# Substitutions in a minibinder against a KTSC domain protein

A helical lysine stood out on the target, a KTSC domain-containing protein from Hyphomicrobiales: several loop residues of the starting 80-residue minibinder gathered around it. Every structure and outcome described here was predicted by a model, and none was measured experimentally.

Target sequence: MTDHKISMPHRHTVRYEEDDLILEYEVELSAHGIILYNRAPKVVSGDRISCPDRADIIAEWLRSKFSNVKVDTSLPR

Starting binder: SEERERRRLRRRLERLQDEFAMLIVNDDDGAKPDSHPLLVRAWEAVEDPDASVREIRRAIREFLREVRRYRRERERRRRQ

Computed backbone of the complex, before any changes:
Amino acid sequence: MTDHKISMPHRHTVRYEEDDLILEYEVELSAHGIILYNRAPKVVSGDRISCPDRADIIAEWLRSKFSNVKVDTSLPR
Amino acid sequence: SEERERRRLRRRLERLQDEFAMLIVNDDDGAKPDSHPLLVRAWEAVEDPDASVREIRRAIREFLREVRRYRRERERRRRQ
Repeated sequence: MTDHKISMPHRHTVRYEEDDLILEYEVELSAHGIILYNRAPKVVSGDRISCPDRADIIAEWLRSKFSNVKVDTSLPR
Repeated sequence: SEERERRRLRRRLERLQDEFAMLIVNDDDGAKPDSHPLLVRAWEAVEDPDASVREIRRAIREFLREVRRYRRERERRRRQ
């Protein structure tokens, strides 16, 4: 199993990279923390049909960066 | 008025914090963007009802200087 990399290329996006899998989840950054929207990520690279759920590991990374992290599963509006 | 200026300074600090977060969030050193000592001091001043507008401006200016320093260092690294 290889390592993964998590980064924020933009204030609205967290990017997860593992081998050939690249996922982008939506976030909402504010002065008091960050909301991770745990819903269908954008599959930038990799198998869209068997896309694994990476929200928990991403949330853990966000908690190392921000004092207040919320995970929201609501649908986009 | 003093209340209007305090609200303006609060919003300015919020914007600076957001900018700083994007400058450092991807660094591997484990630093938390919302916990920098100068940022914490600036928030303490903004939230203190007894702090003067001058004290708040000074604390924000100190943090602004740090944000500018990080921006310059990030630009230098990108060019190398």

Each round made substitutions in the incumbent, the best binder so far.

## Round 1: Val25→Leu

With Val25→Leu, predicted recognition of the target deteriorated sharply. The loop valine had nestled against target Met8, Lys65 and Phe66, its backbone hydrogen-bonding to Lys65. The variant could not be placed confidently, perhaps because leucine was too large.

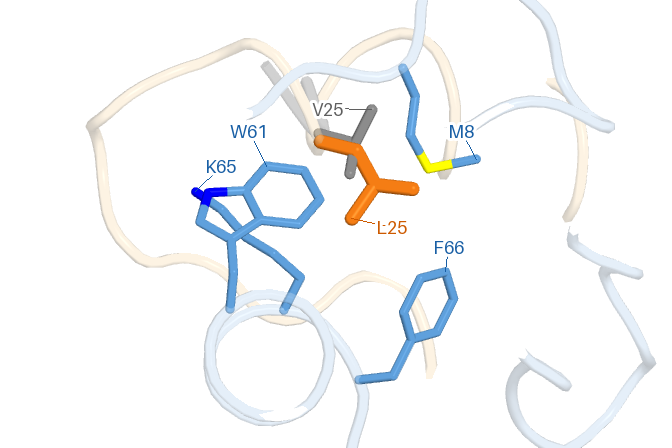
Val25→Leu beside target Met8, Trp61, Lys65 and Phe66, with the old side chain gray, the new one orange and target residues blue. Dashes in these pictures mark polar contacts in a single prediction; the description keeps to bonds found in a majority of the models.

## Round 2: Val25→Gln

Val25→Gln rendered the binder far less potent in the prediction. Again no reliable complex emerged. Polar glutamine and nonpolar leucine both reach farther than valine, suggesting a need for compactness. The starting design remained the incumbent.

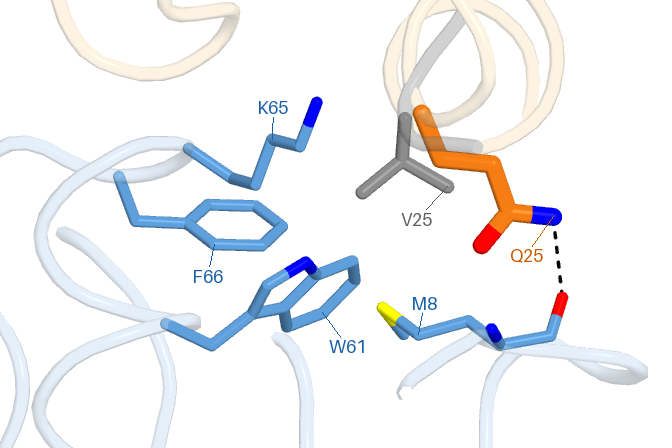
Val25→Gln beside target Met8, Trp61, Lys65 and Phe66.

## Round 3: Ala21→Val

The binder bearing Ala21→Val was predicted to outperform the incumbent and replaced it. In the first helix, alanine had only grazed target Leu29 and Phe66. Valine packed against both, probably burying more nonpolar surface with its two extra carbons. Binder Trp43 also gained contact with target His32.

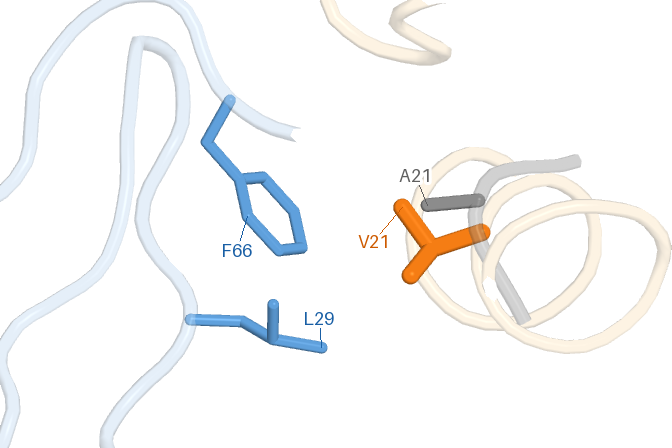
Ala21→Val beside target Leu29 and Phe66.

## Round 4: Asp29→Leu and Ala51→Ser

After Asp29→Leu and Ala51→Ser, the complex was expected to form less readily, and both were dropped. Neither loop position touched the target steadily, before or after. Elsewhere, binder Gln17 and Val25 lost hydrogen bonds while Asp28 gained a salt bridge to target Lys65, leaving no clear explanation.

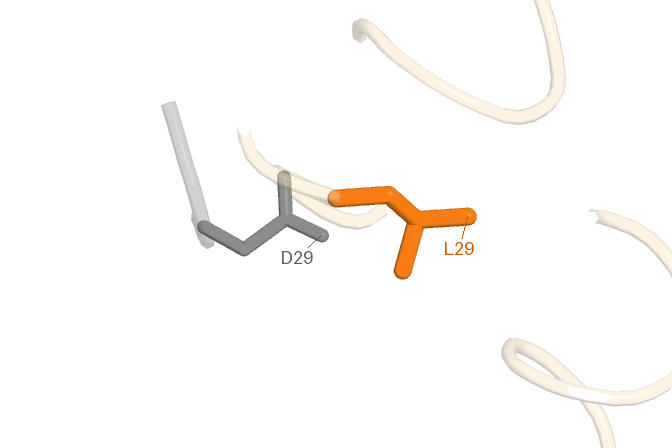
Asp29→Leu, with no target residue close enough to draw.

## Round 5: Pro33→Gln and Glu47→Thr

With Pro33→Gln and Glu47→Thr, modelled recognition worsened greatly. The loop proline had brushed target Lys65, and the second-helix glutamate had brushed target His32. The rejected variant found no dependable binding position. Losing proline's rigidity may have mattered, but neither substitution was tested alone.

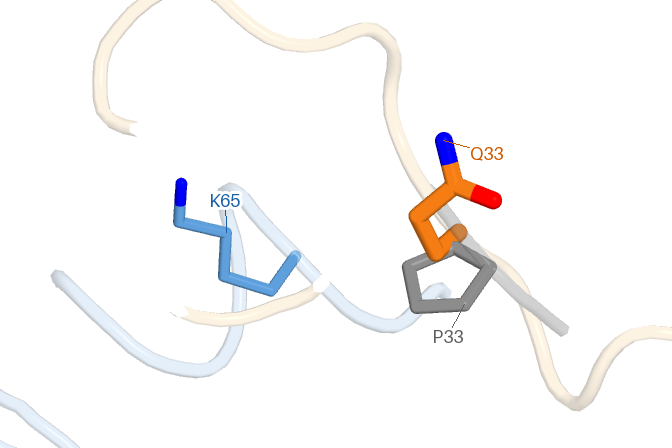
Pro33→Gln beside target Lys65.

## Round 6: Asp18→Ala and Gly30→Ser

Asp18→Ala and Gly30→Ser raised predicted binding potency, and both were carried forward. In the first helix, Ala18 kept aspartate's contact with target Arg11 but not with Leu29. In the loop, glycine had skimmed target Ser64, whereas serine, which adds a hydroxyl, hydrogen-bonded to target Lys65. Binder Lys32 also reached target Phe66, while binder Gln17 left target Ala31. The new bond may have helped, though neither substitution could be credited separately.

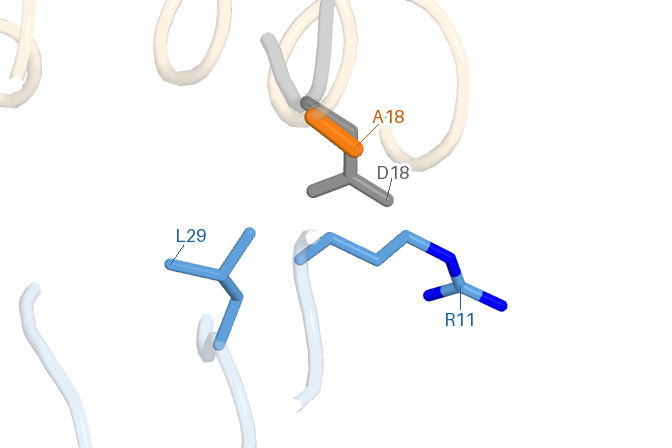
Asp18→Ala beside target Arg11 and Leu29.

## Round 7: Met22→Ile and Ile24→Leu

The binder carrying Met22→Ile and Ile24→Leu, both in the first helix, underperformed the incumbent in the model. Methionine had spanned target Met8, His10 and Arg11, whereas isoleucine missed Arg11. Position 24 made no lasting contact in either form.

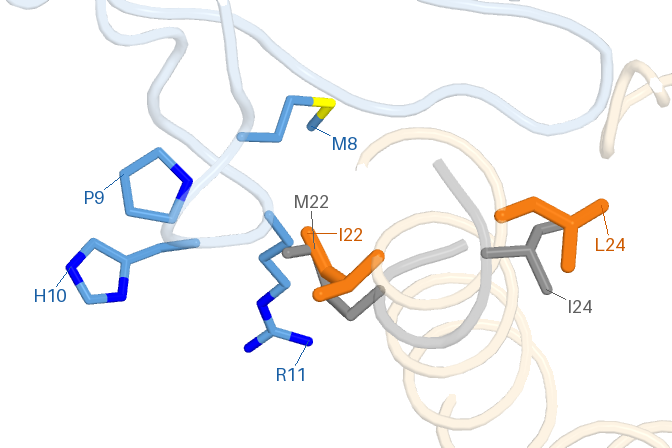
Met22→Ile and Ile24→Leu with target Met8, Pro9, His10 and Arg11.

## Round 8: Met22→Ile and Asp29→Leu

Once the binder underwent Met22→Ile and Asp29→Leu, its complex was predicted to form less easily. Of methionine's three partners, Ile22 retained only target His10. The new leucine just reached target Lys65, which lost its bonds to the backbones of binder Val25 and Asp27 but gained a salt bridge with binder Asp28. Either substitution could have contributed, and neither was kept.

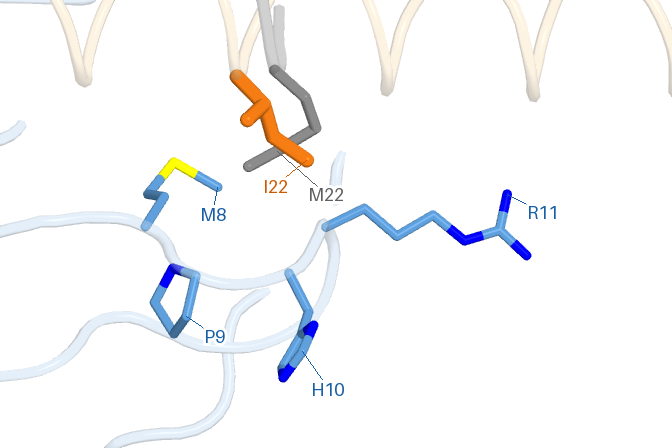
Met22→Ile beside target Met8, Pro9, His10 and Arg11.

## Round 9: Ile24→Leu and Arg74→Ala

With Ile24→Leu and Arg74→Ala, computed recognition continued essentially unaltered, so the incumbent stayed. Neither position 24 nor position 74, in the third helix, engaged the target before or after. Binder Ser30 lost its bond to target Lys65, suggesting that this bond was dispensable.

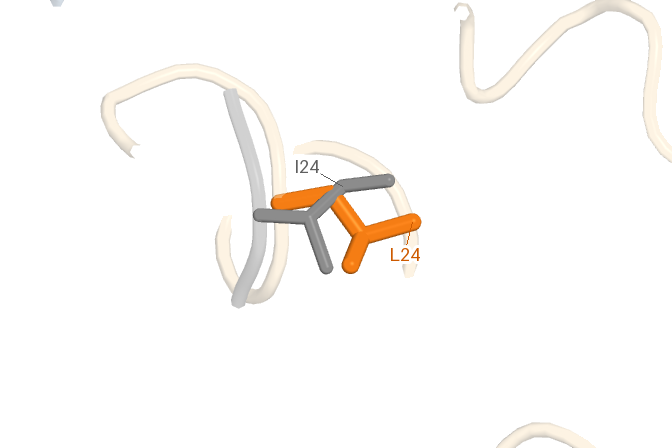
Ile24→Leu, with no target residue near enough to show.

## Round 10: Met22→Ile

Met22→Ile alone lowered the binder's expected potency. Isoleucine touched target Met8 and His10 but again missed Arg11, and binder Asn26 lost contact with target Ser7, as in both earlier Ile22 variants. Methionine's long, flexible chain probably fitted this stretch better than a shorter, branched one.

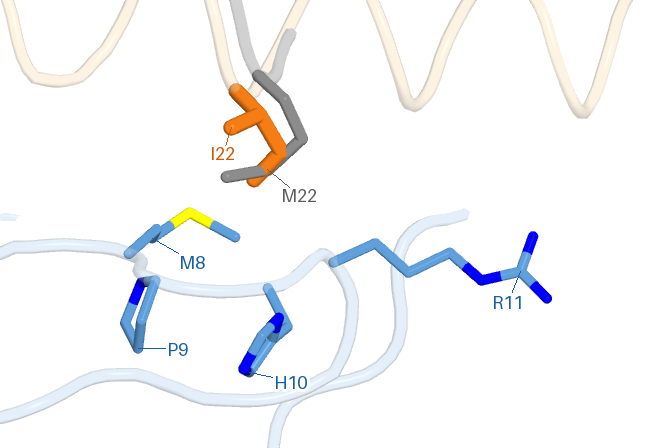
Met22→Ile beside target Met8, Pro9, His10 and Arg11.

## Round 11: Val21→Ala and Asp27→Ala

The binder bearing Val21→Ala and Asp27→Ala fell far behind the incumbent in the prediction. Ala21 still met target Leu29 and Phe66, but with a smaller side chain, and target Lys65 lost its hydrogen bonds to binder positions 25, 27 and 30. Undoing round 3 plausibly explained part of the decline.

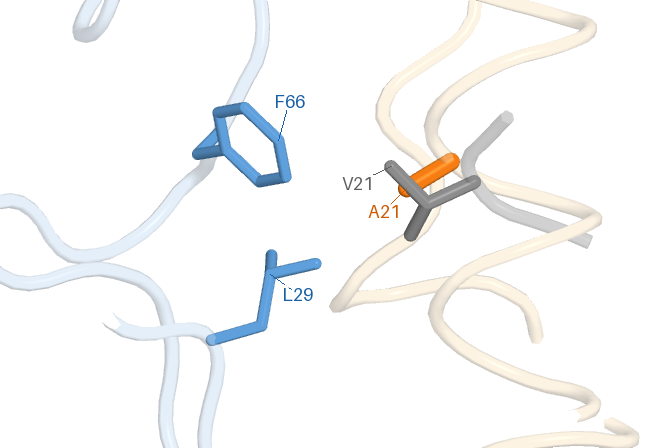
Val21→Ala beside target Leu29 and Phe66.

## Round 12: Leu23→Ile

After Leu23→Ile, the complex was expected to form about as readily, and leucine was retained. Neither isomer made steady target contact from this first-helix position, and the other contacts held.

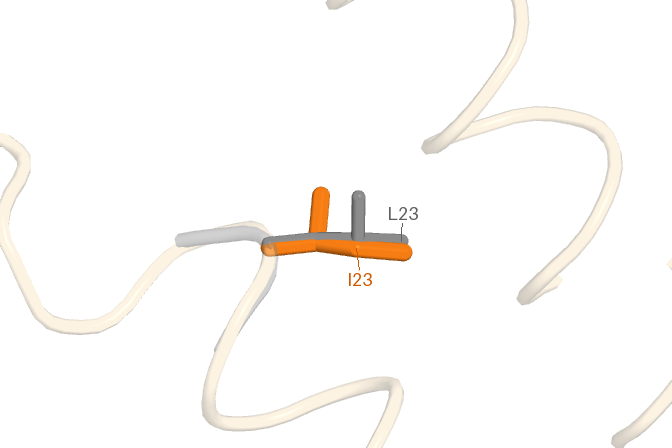
Leu23→Ile, with no target residue close enough to draw.

## Round 13: Lys32→Pro

With Lys32→Pro, predicted recognition deteriorated. The loop lysine had hydrogen-bonded to the backbone of target Arg63 and lain along Ser64, Lys65 and Phe66. Proline merely brushed target Ser64 and Lys65. Its short ring cannot donate a hydrogen bond, which likely made it a poor replacement.

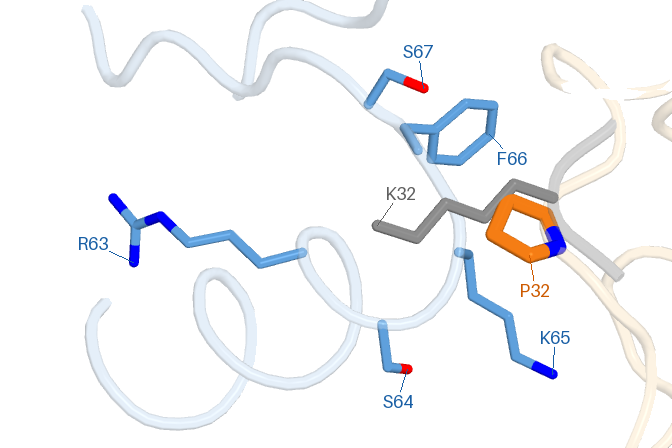
Lys32→Pro beside target Arg63, Ser64, Lys65, Phe66 and Ser67.

## Round 14: Asp27→Ile and Ser35→Glu

Asp27→Ile and Ser35→Glu left the binder about equally potent in the model and were not adopted. Both loop positions kept their hydrogen bonds, 27 to target Lys65 and 35 to target Ser67. The former used the binder's backbone, which may explain why such a different side chain was tolerated. Glu35 added packing against target Ser67, while binder Trp43 lost target His32.

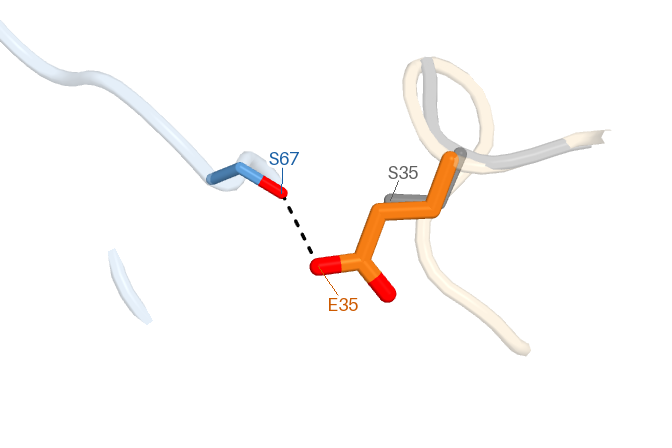
Ser35→Glu beside target Ser67.

## Round 15: Trp43→Gln

The binder with Trp43→Gln was predicted to underperform the incumbent. From the second helix, tryptophan had covered target Ala31 and His32. Glutamine instead hydrogen-bonded to that alanine's backbone, as did binder Gln17. The added bonds apparently did not make up for the broad aromatic surface.

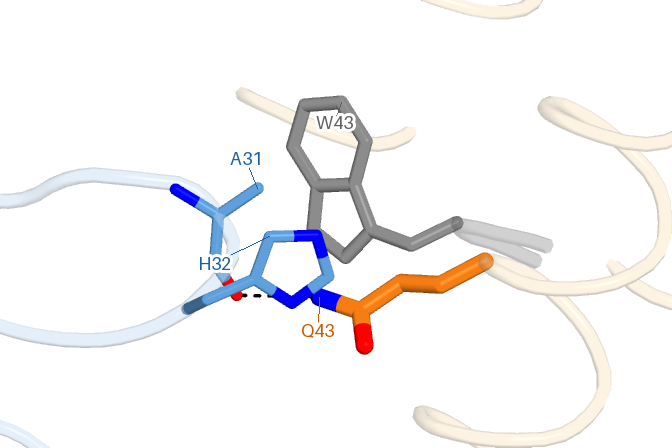
Trp43→Gln beside target Ala31 and His32.

## Round 16: Asn26→Gln and Ser35→Asp

Following Asn26→Gln and Ser35→Asp, the modelled complex formed less readily. The loop asparagine had rested on target Ser7 and Met8 and hydrogen-bonded to the latter's backbone. Glutamine, one carbon longer, hardly touched Met8. Asp35 preserved serine's bond to target Ser67, though binder Asp34 lost one. Position 26 seemed the likelier cause but was not isolated.

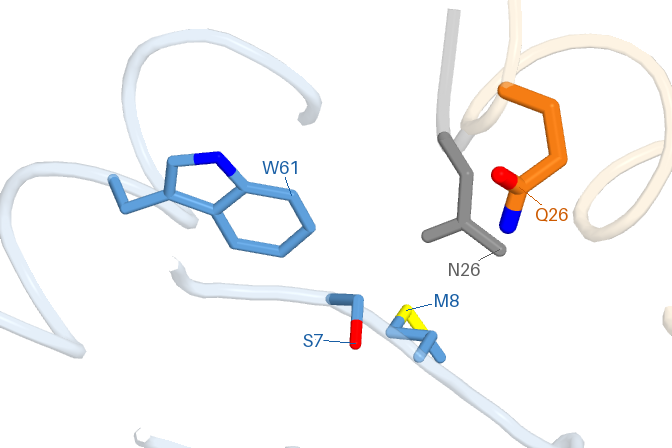
Asn26→Gln beside target Ser7, Met8 and Trp61.

## Round 17: Gln17→Arg and Val21→Ala

With Gln17→Arg and Val21→Ala, computed recognition declined steeply. In the first helix, arginine kept glutamine's bond to the backbone of target Ser30, added one to target Gly33 and leaned on target Ala31 and His32. However, Ala21 lost target Leu29, and binder Lys32 and Asp34 lost target Phe66. Poorer nonpolar packing may have outweighed the additions.

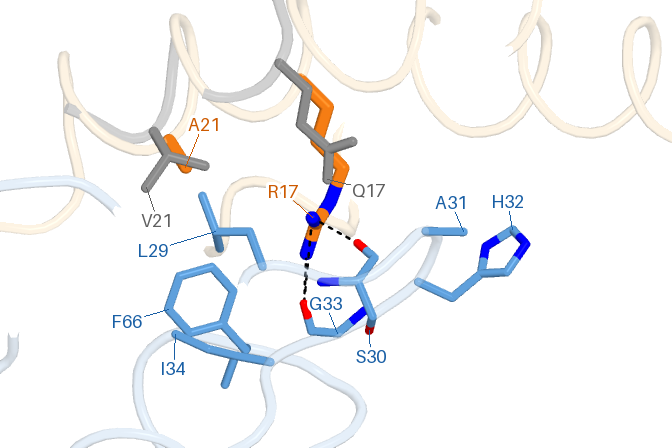
Gln17→Arg and Val21→Ala with target Leu29 through Ile34 and Phe66.

## Round 18: Gln17→Asn and Ala18→Leu

Gln17→Asn and Ala18→Leu greatly reduced predicted potency. The shorter asparagine lost the bond to the backbone of target Ser30, only grazing that residue and Ala31. Leucine contacted target Arg11 as alanine had. Reduced reach, added bulk or both could have been responsible.

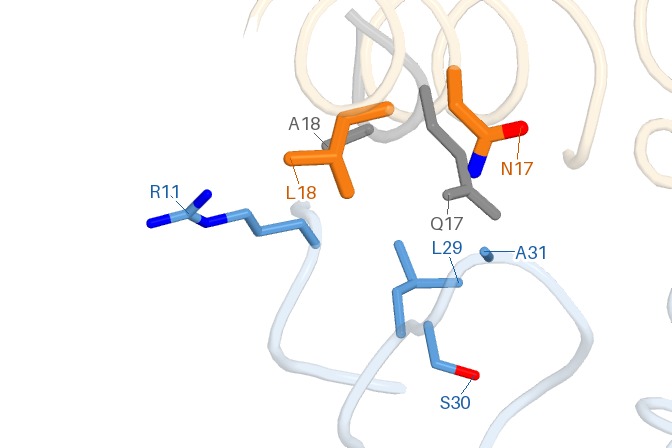
Ala18→Leu and Gln17→Asn with target Arg11, Leu29, Ser30 and Ala31.

## What the predictions favored

The best design came from round 6. It carried Asp18→Ala, Ala21→Val and Gly30→Ser and was predicted to bind far better than the start, with a confidently modelled interface.

Final binder: SEERERRRLRRRLERLQAEFVMLIVNDDDSAKPDSHPLLVRAWEAVEDPDASVREIRRAIREFLREVRRYRRERERRRRQ

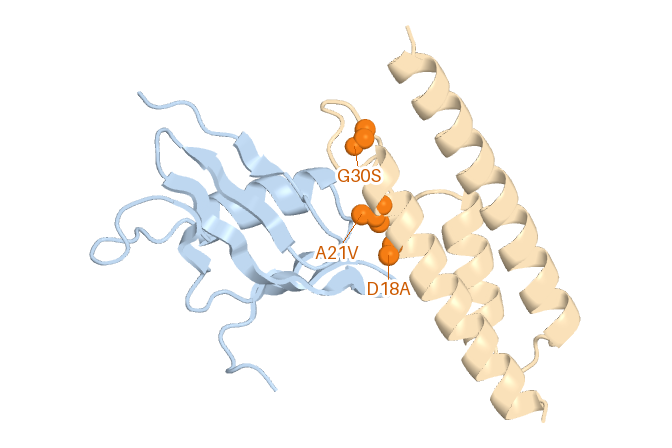
The final complex, with the target pale blue, the binder pale orange and side chains that differ from the start as orange spheres.

The predictions favored a closely fitted nonpolar center: compact valines at binder position 21, against target Leu29 and Phe66, and at 25, against target Met8, Lys65 and Phe66. Around these they preferred a flexible methionine at 22 reaching target Arg11, an aromatic tryptophan at 43 over target Ala31 and His32, and a long lysine at 32 bonding to the backbone of target Arg63.

Paired substitutions gave weaker support to binder Gln17 and Asn26, whose amides reached the target's backbone, and to the small residues Ala18 and Ser30. Binder positions 23, 24, 27, 35 and 74 tolerated some change. The predictions argued against lengthening Val25, shrinking Val21, putting isoleucine at 22 or proline at 32, replacing Pro33 and Glu47 together, or trading Trp43's packing for hydrogen bonds.